Designing a minibinder against a Chloroflexota DJ-1/PfpI domain-containing protein

The binder covers a mostly helical surface of this DJ-1/PfpI domain-containing protein, where small nonpolar side chains lie among histidines and positively charged residues. Every structure and binding effect here is computed rather than measured, however believable it looks.

Target: MTPWRTQQNNSTAVFLAAGFEEETVVSLLCQLREAGLPVSLIGLPSQPLTGNYGVTLCPDEILTDLPKDTIFHLIVIPGNGRSVHSLLISPRFHHFLKNTLAEDGYVAALDTAVPALETAGIPCYAANSAHYLRQNRIPLNDFISHLTRLTENSIPA

Starting binder: FKEKDIEFVAEFKGDVAQVLKNLIEKGTEEQREFAEKEAEKLVRFLKEKLGEEAVREVLKILN

Modelled complex:
């Protein structure tokens, strides 16, 4: 068994649970991939993920199947708040979030995820606050461009 | 909370409990209701699978 197939510090994950905002998530995935980031959609449930309007997505990986030692360079959490609540109660979510930050990775929150994450205290996991990023009401394409530059420039040449 | 996740629950029960406390104290009514139900589930799982010490640790956080 191959213990993991992550790219060193270039792996991007979108963490998602049921109840997500479909248009935002699809736009996020497409734009991350168009920007050249190696993105995996990581689903919390073992079944296809159903969004707020009934659209289903098949995740690339399921959180419970993800190897324990997996490290991402960027984790993106798209929301909405209900989807984020499911992640917040998952011990595995906390594990991977802390591991990514401990290895100088980044956590990015889209606007619809920010209230739930911040009420829950998640930004405190980033000892370096520059590694927790909020969309801050800028257009999604501009935010993704920022994330792409940040993650590529932070990897030593 | 699943039995196959026991190791993760054991290690991160404090983090989950702190999230639930924050949602109860600072969240919306919907978040508080969600968090209270999930706190009951967590305590029940800990009592059944990890024992009273784990329960006491989580209850200390939730208070």
């Amino acid at each position: 068994m191959t213990p993991w197939r992550t790219q060193q510090n270039n792996s991007t994950a979108v963490f998602l649970a049921a109840g997500f905002e479909e248009e935002t998530v699809v736009s996020l995935l497409c734009q991350l991939r168009e920007a050249g980031l190696p993105v995996s959609l990581i689903g919390l449930p073992s079944q296809p993920l159903t969004g707020n309007y009934g659209v289903t997505l098949c995740p690339d990986e399921i959180l419970t199947d993800l190897p324990k030692d997996t490290i991402f360079h960027l984790i993106v959490i798209p929301g909405n708040g209900r989807s984020v609540h499911s992640l917040l109660i998952s011990p595995r979510f906390h594990h991977f979030l802390k591991n990514t930050l401990a290895e100088d990775g980044y956590v990015a929150a889209l606007d619809t995820a920010v209230p739930a994450l911040e009420t829950a205290g998640i930004p405190c996991y980033a000892a370096n606050s520059a590694h927790y990023l909020r969309q801050n009401r800028i257009p999604l394409n501009d935010f993704i461009s920022h994330l792409t530059r940040l993650t590529e420039n932070s990897i030593p040449a | 909370f699943k039995e196959k996740d026991i190791e993760f629950v054991a290690e991160f029960k404090g983090d989950v409990a702190q999230v639930l406390k924050n949602l109860i104290e600072k969240g919306t009514e919907e978040q508080r209701e969600f968090a209270e139900k999930e706190a009951e589930k967590l305590v029940r799982f800990l009592k059944e699978k990890l024992g009273e010490e784990a329960v006491r640790e989580v209850l200390k956080i939730l208070n």

The binder's first helix runs along this surface, while its second reaches the target's H85 and I89. Below, residues numbered up to 63 are the binder's, and higher numbers are the target's. Each round alters the template, the best design so far, and is compared with it.

1. F8, in the first helix, packs against the target's K68, R92 and H95. Would you expect F8L to help the binder engage? No, it is predicted to hinder engagement. Leucine reaches the same residues, but a flat ring may cover the histidine and the long basic side chains better.

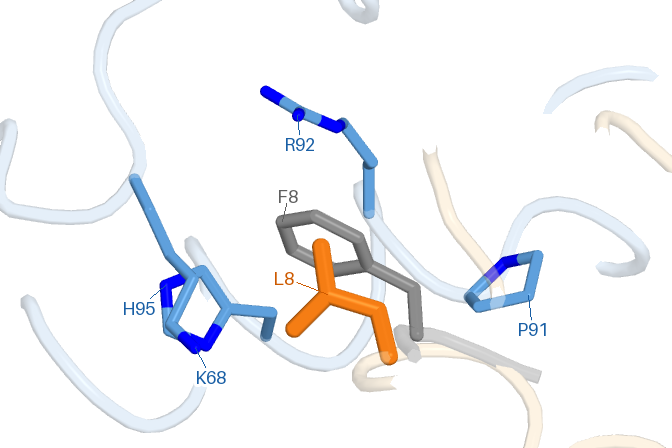
F8L beside K68, P91, R92 and H95, with the old side chain gray, the new one orange and target residues blue. These views use one predicted model apiece and draw its polar contacts as dashes; only those that persist from model to model count as bonds in the text.

2. The terminal F1 grazes I89 and P91, and V16 in the first helix rests on both. Does F1H+V16A lose predicted affinity? Yes, a great deal. H1 makes no lasting contact, and although A16 keeps valine's partners, the binder shifts and D5 and F8 leave R92. Alanine may underfill this nonpolar spot, though the changes are not tested separately.

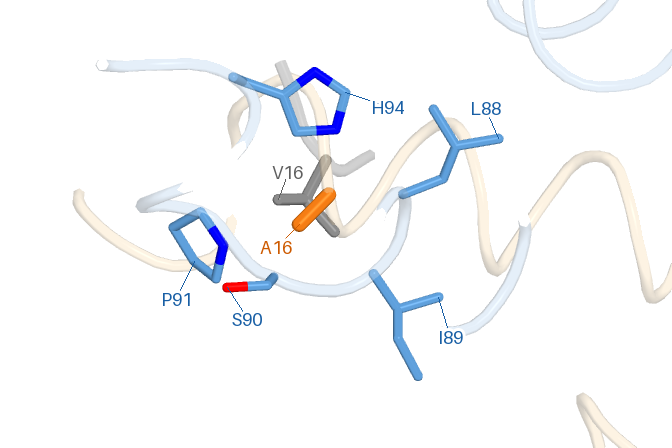
V16A near the target's L88, I89, S90, P91 and H94.

3. In the first helix, F12 lies against P91, H94 and H95, and V19 against L88 and A120. Does F12H+V19L weaken or strengthen the modelled grip? It weakens it greatly. H12 keeps the ring's contacts and adds K98, but L19 trades A120 for I89. N22 also leaves A120, and Q31 loses its hydrogen bond to H85. Leucine may be too long here, though either change could be responsible.

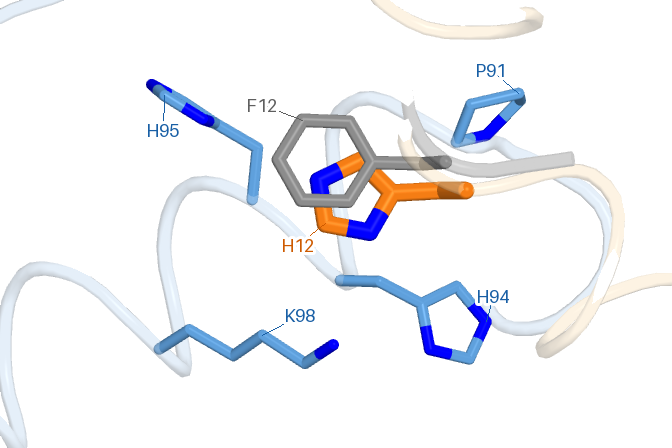
F12H among the target's P91, H94, H95 and K98.

4. L23, late in the first helix, touches T119. What is the expected outcome of L23M? Probably diminished binding. Methionine meets H85 instead, while N22 loses A120 and F34 loses H85. A flexible chain perhaps braces this end of the interface less well.

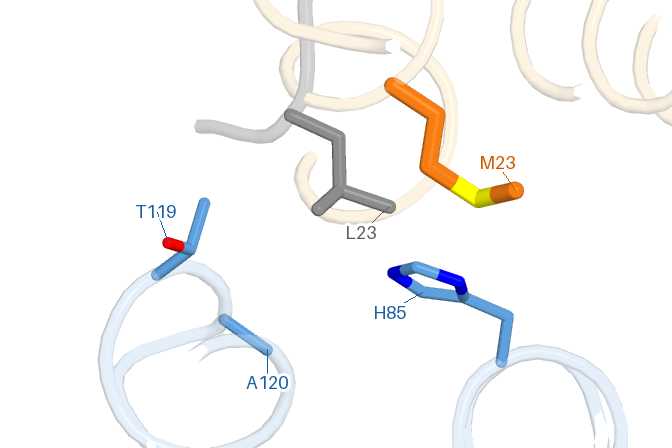
L23M with the target's H85, T119 and A120.

5. F12 sits on P91, H94 and H95, while L20, further along the helix, only brushes I89. Should F12Y+L20A help engagement? No, it is expected to hinder it severely. No reliable bound arrangement emerges, so contacts offer no explanation. One possibility is that L20 supports the binder's own core.

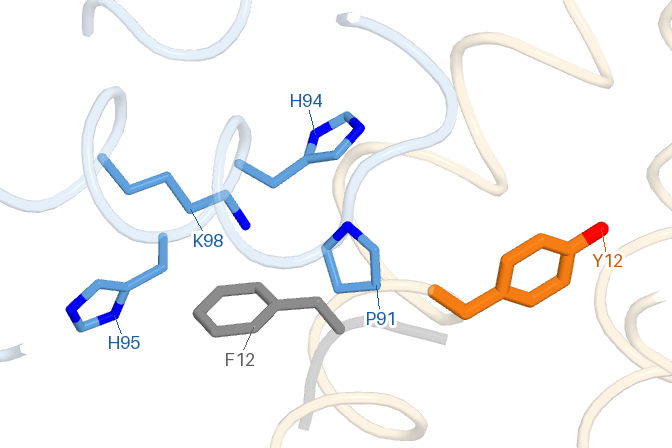
F12Y, with the variant laid onto the earlier design's pose, near P91, H94, H95 and K98.

6. K26, at the end of the first helix, skims T119, and E38 in the second helix leans on I89. Does K26L+E38P cost affinity? Yes, the predicted loss is large, and the binder cannot be placed with confidence. Proline lacks the backbone hydrogen a helix needs, making E38P the likelier culprit.

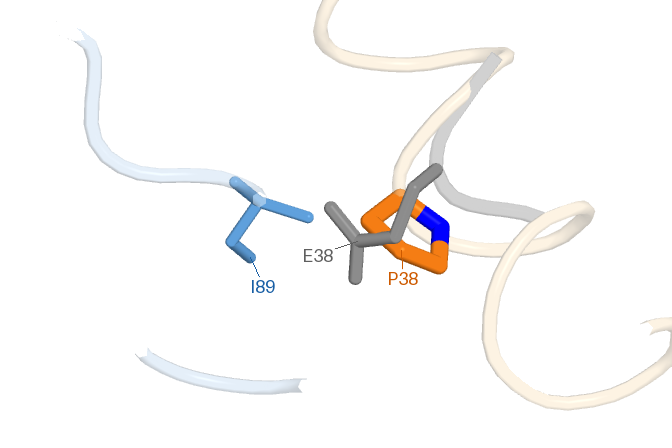
E38P beside the target's I89.

7. D5, early in the first helix, forms a salt bridge with R92. Does D5Q loosen or tighten the computed grip? It loosens it sharply. Neutral glutamine finds no stable partner, F8 comes away from R92 and H95, and V9 leaves P91. The charge pair seems to pin down this end of the helix.

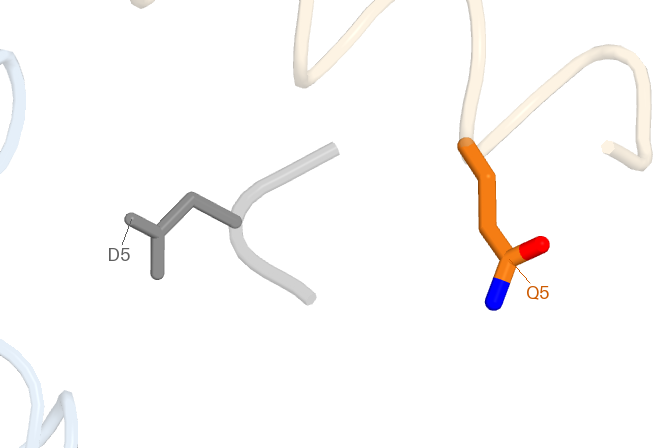
D5Q, with the old binder laid onto the new pose and no target residue close enough to draw.

8. K4 lies just within reach of R92, and F12 still covers P91, H94 and H95. What should K4E+F12Y do to binding? Probably improve it, and both changes enter the template. Y12 keeps the packing and adds a hydrogen bond to H95, E4 lightly touches T64 and R92, and E30 pairs with R82. The hydroxyl, the removal of a positive charge near arginine, or both could help. Since tyrosine is acceptable here, suspicion for round 5 falls on L20A.

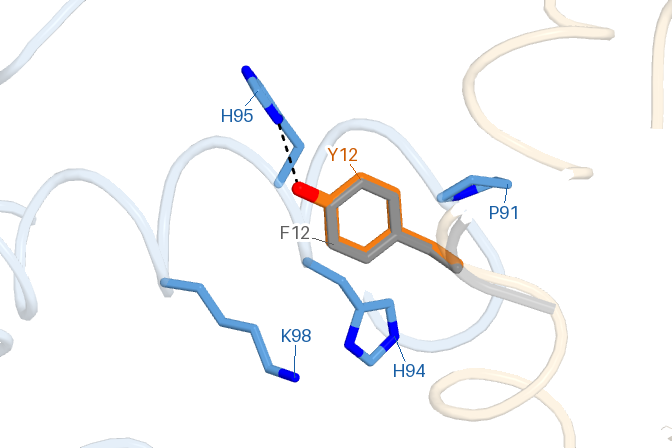
F12Y with the target's P91, H94, H95 and K98.

9. Neither E36 in the second helix nor L62 in the third has a regular target contact. Would E36K+L62E aid engagement? No, the prediction is poorer. Both positions stay off the target, and D5 loses some packing against R92. The contacts explain little, and the cause may lie within the binder's fold.

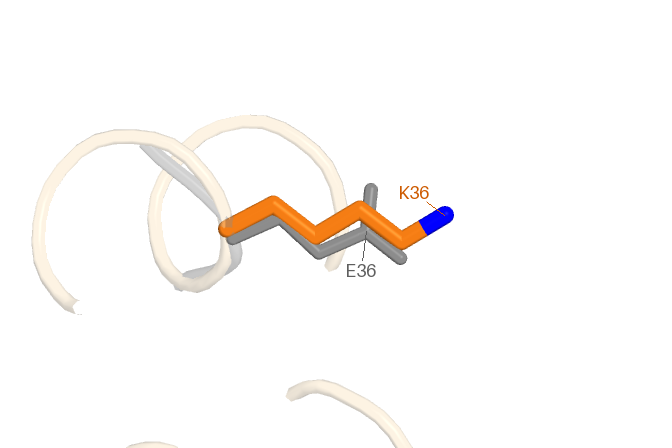
E36K, with no target residue near enough to show.

10. F1, in the terminal loop, makes only glancing contact with I89. Does F1P lose affinity? No, it is predicted to gain, and P1 joins the template. Proline has no persistent target contact, so the interface does not account for this. The ring's dispensability does point toward V16A as the trouble in round 2.

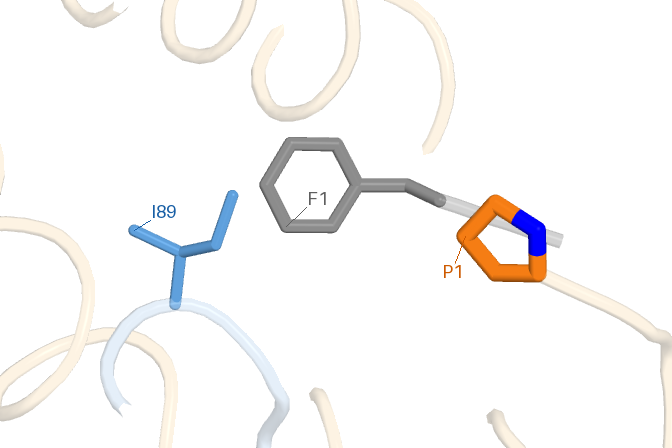
F1P near the target's I89.

11. In this template's model, Y12 packs against P91, H94, H95 and K98, while E25 in the same helix has no settled partner. Does Y12H+E25K weaken or strengthen the grip? Neither, the predicted grip is essentially unchanged, and the template stays. H12 retains all but K98 and hydrogen-bonds to H95, K25 stays free, and E7 and E11 reach K68. Histidine's apparent fit makes V19L the stronger suspect in round 3.

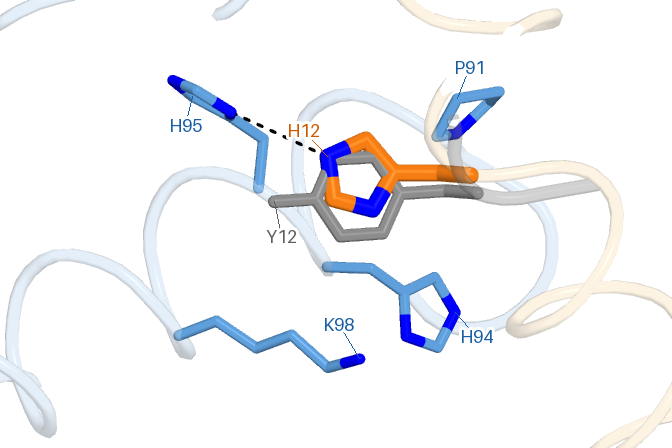
Y12H beside the target's P91, H94, H95 and K98.

12. L23 now touches H85, T119 and A120, whereas K49 in the second helix has no lasting target contact. What is expected of L23F+K49N? Probably improved binding, and both changes are kept. F23 holds leucine's partners and also reaches L88, while E4 forms a salt bridge with R92. The broad ring plausibly fills this patch better, although N49, still off the target, could contribute indirectly.

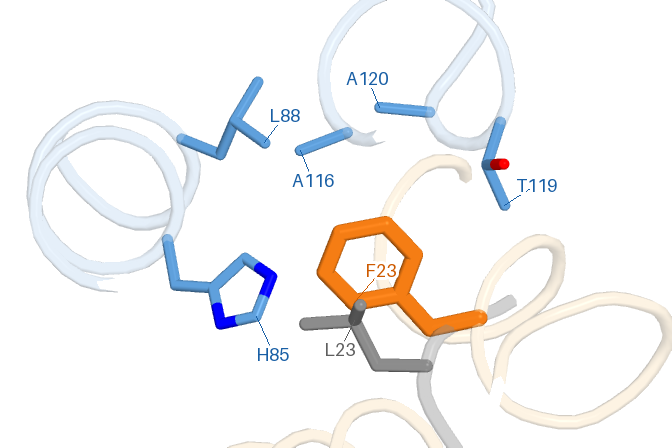
L23F among the target's H85, L88, A116, T119 and A120.

13. F8 lies on K68, R92 and H95, and G27, in the loop after the first helix, grazes T119. Would you expect F8M+G27Y to help? No, modelled engagement is far poorer, with no trustworthy placement of the binder. Losing the ring may hurt, as in round 1, and the turn may need glycine's backbone freedom.

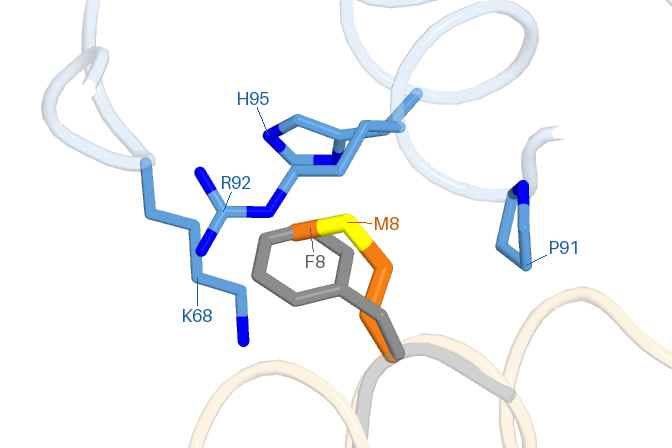
F8M, with the variant shown near the target's K68, P91, R92 and H95.

14. Y12 packs on P91, H94 and H95 and hydrogen-bonds to H95, while A17 in the same helix has no steady partner. Does Y12N+A17S give up affinity? No, predicted affinity is about preserved, and the template stands. N12 touches only P91 and H95, S17 stays free, and the E4–R92 bridge disappears. A new E11–K68 bridge and packing of D15 on Y125 may compensate, so position 12 appears not to require a ring.

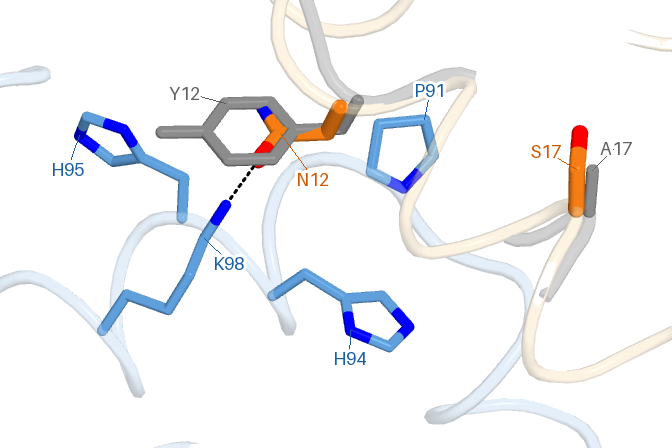
Y12N+A17S, shown with the target's P91, H94, H95 and K98.

15. F8 covers K68, R92 and H95, and its neighbor V9 just reaches P91. Does F8Y+V9A slacken or firm up the computed grip? Neither, it is much the same, so the template is retained. Both new residues keep their predecessors' contacts, and E11 pairs with K68. Tyrosine presumably supplies the flat face that leucine and methionine lack, while position 9 seems peripheral.

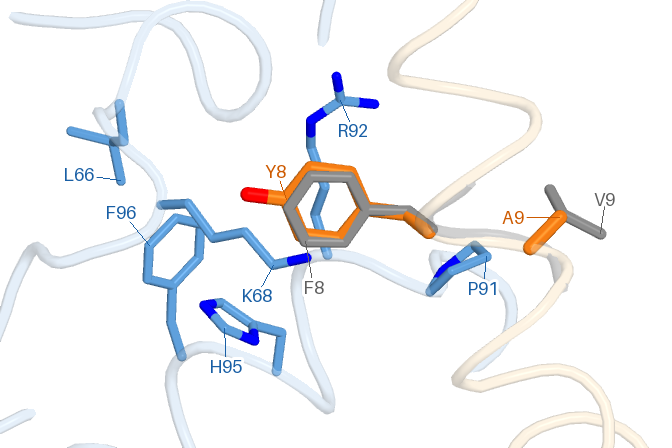
F8Y+V9A near the target's L66, K68, P91, R92, H95 and F96.

16. V19 rests on L88 and A120, and F23 spans H85, L88, T119 and A120. What is the likely outcome of V19E+F23V? Probably much diminished binding. E19 hydrogen-bonds to H85 and packs there and on L88 and I89, but leaves A120, while V23 keeps only H85. Further away, Y12 loses its hydrogen bond, and D15 loses its links to K98 and Y125. A charge on nonpolar surface and a shrunken side chain could each be costly.

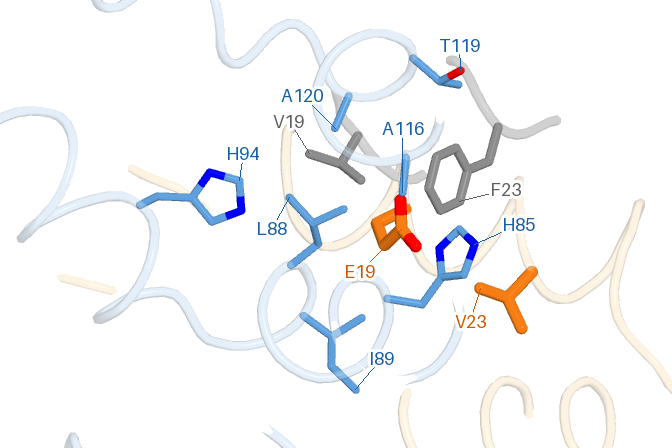
V19E+F23V with the target's H85, L88, I89, H94, A116, T119 and A120.

The best design comes from round 12 and carries F1P+K4E+F12Y+L23F+K49N. It is predicted to bind far better than the start, with a confidently modelled interface.

Final binder: PKEEDIEFVAEYKGDVAQVLKNFIEKGTEEQREFAEKEAEKLVRFLKENLGEEAVREVLKILN

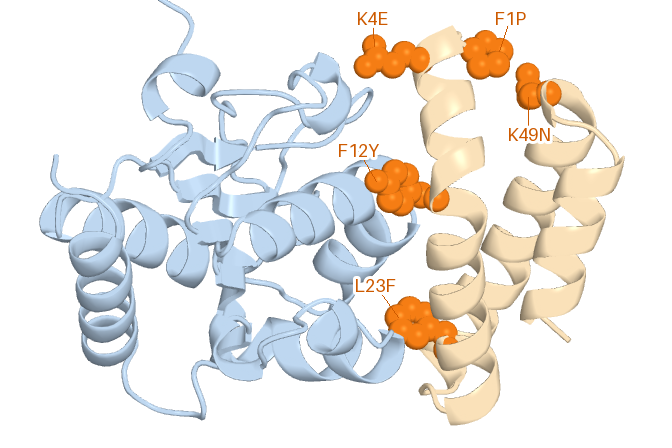
The final complex, with the target pale blue, the binder pale orange and side chains that differ from the start as orange spheres.

The predictions favor a first helix that presents acidic residues, rings and compact nonpolar side chains. D5 should stay acidic to meet the target's R92, with E4 a plausible reinforcement. Position 8 prefers an aromatic ring against K68, R92 and H95. Position 12, over P91 and H95, is more forgiving, accepting tyrosine, histidine or asparagine in the combinations tried. Valines at 16 and 19 suit the nonpolar stretch of L88, I89, P91 and A120, and phenylalanine at 23 appears to fill the space by H85, L88, T119 and A120.

Other contacts persist without being tested directly: D15 with K98 and Y125, N22 with the A120 backbone, Q31 with H85, and F34 with H85 and I89.

The predictions argue against neutralizing D5, removing the ring at 8 or placing methionine at 23. With less certainty, because these changes came in pairs, they also discourage shrinking 16, 20 or 23, putting a longer or charged residue at 19, replacing G27, and introducing proline into the second helix.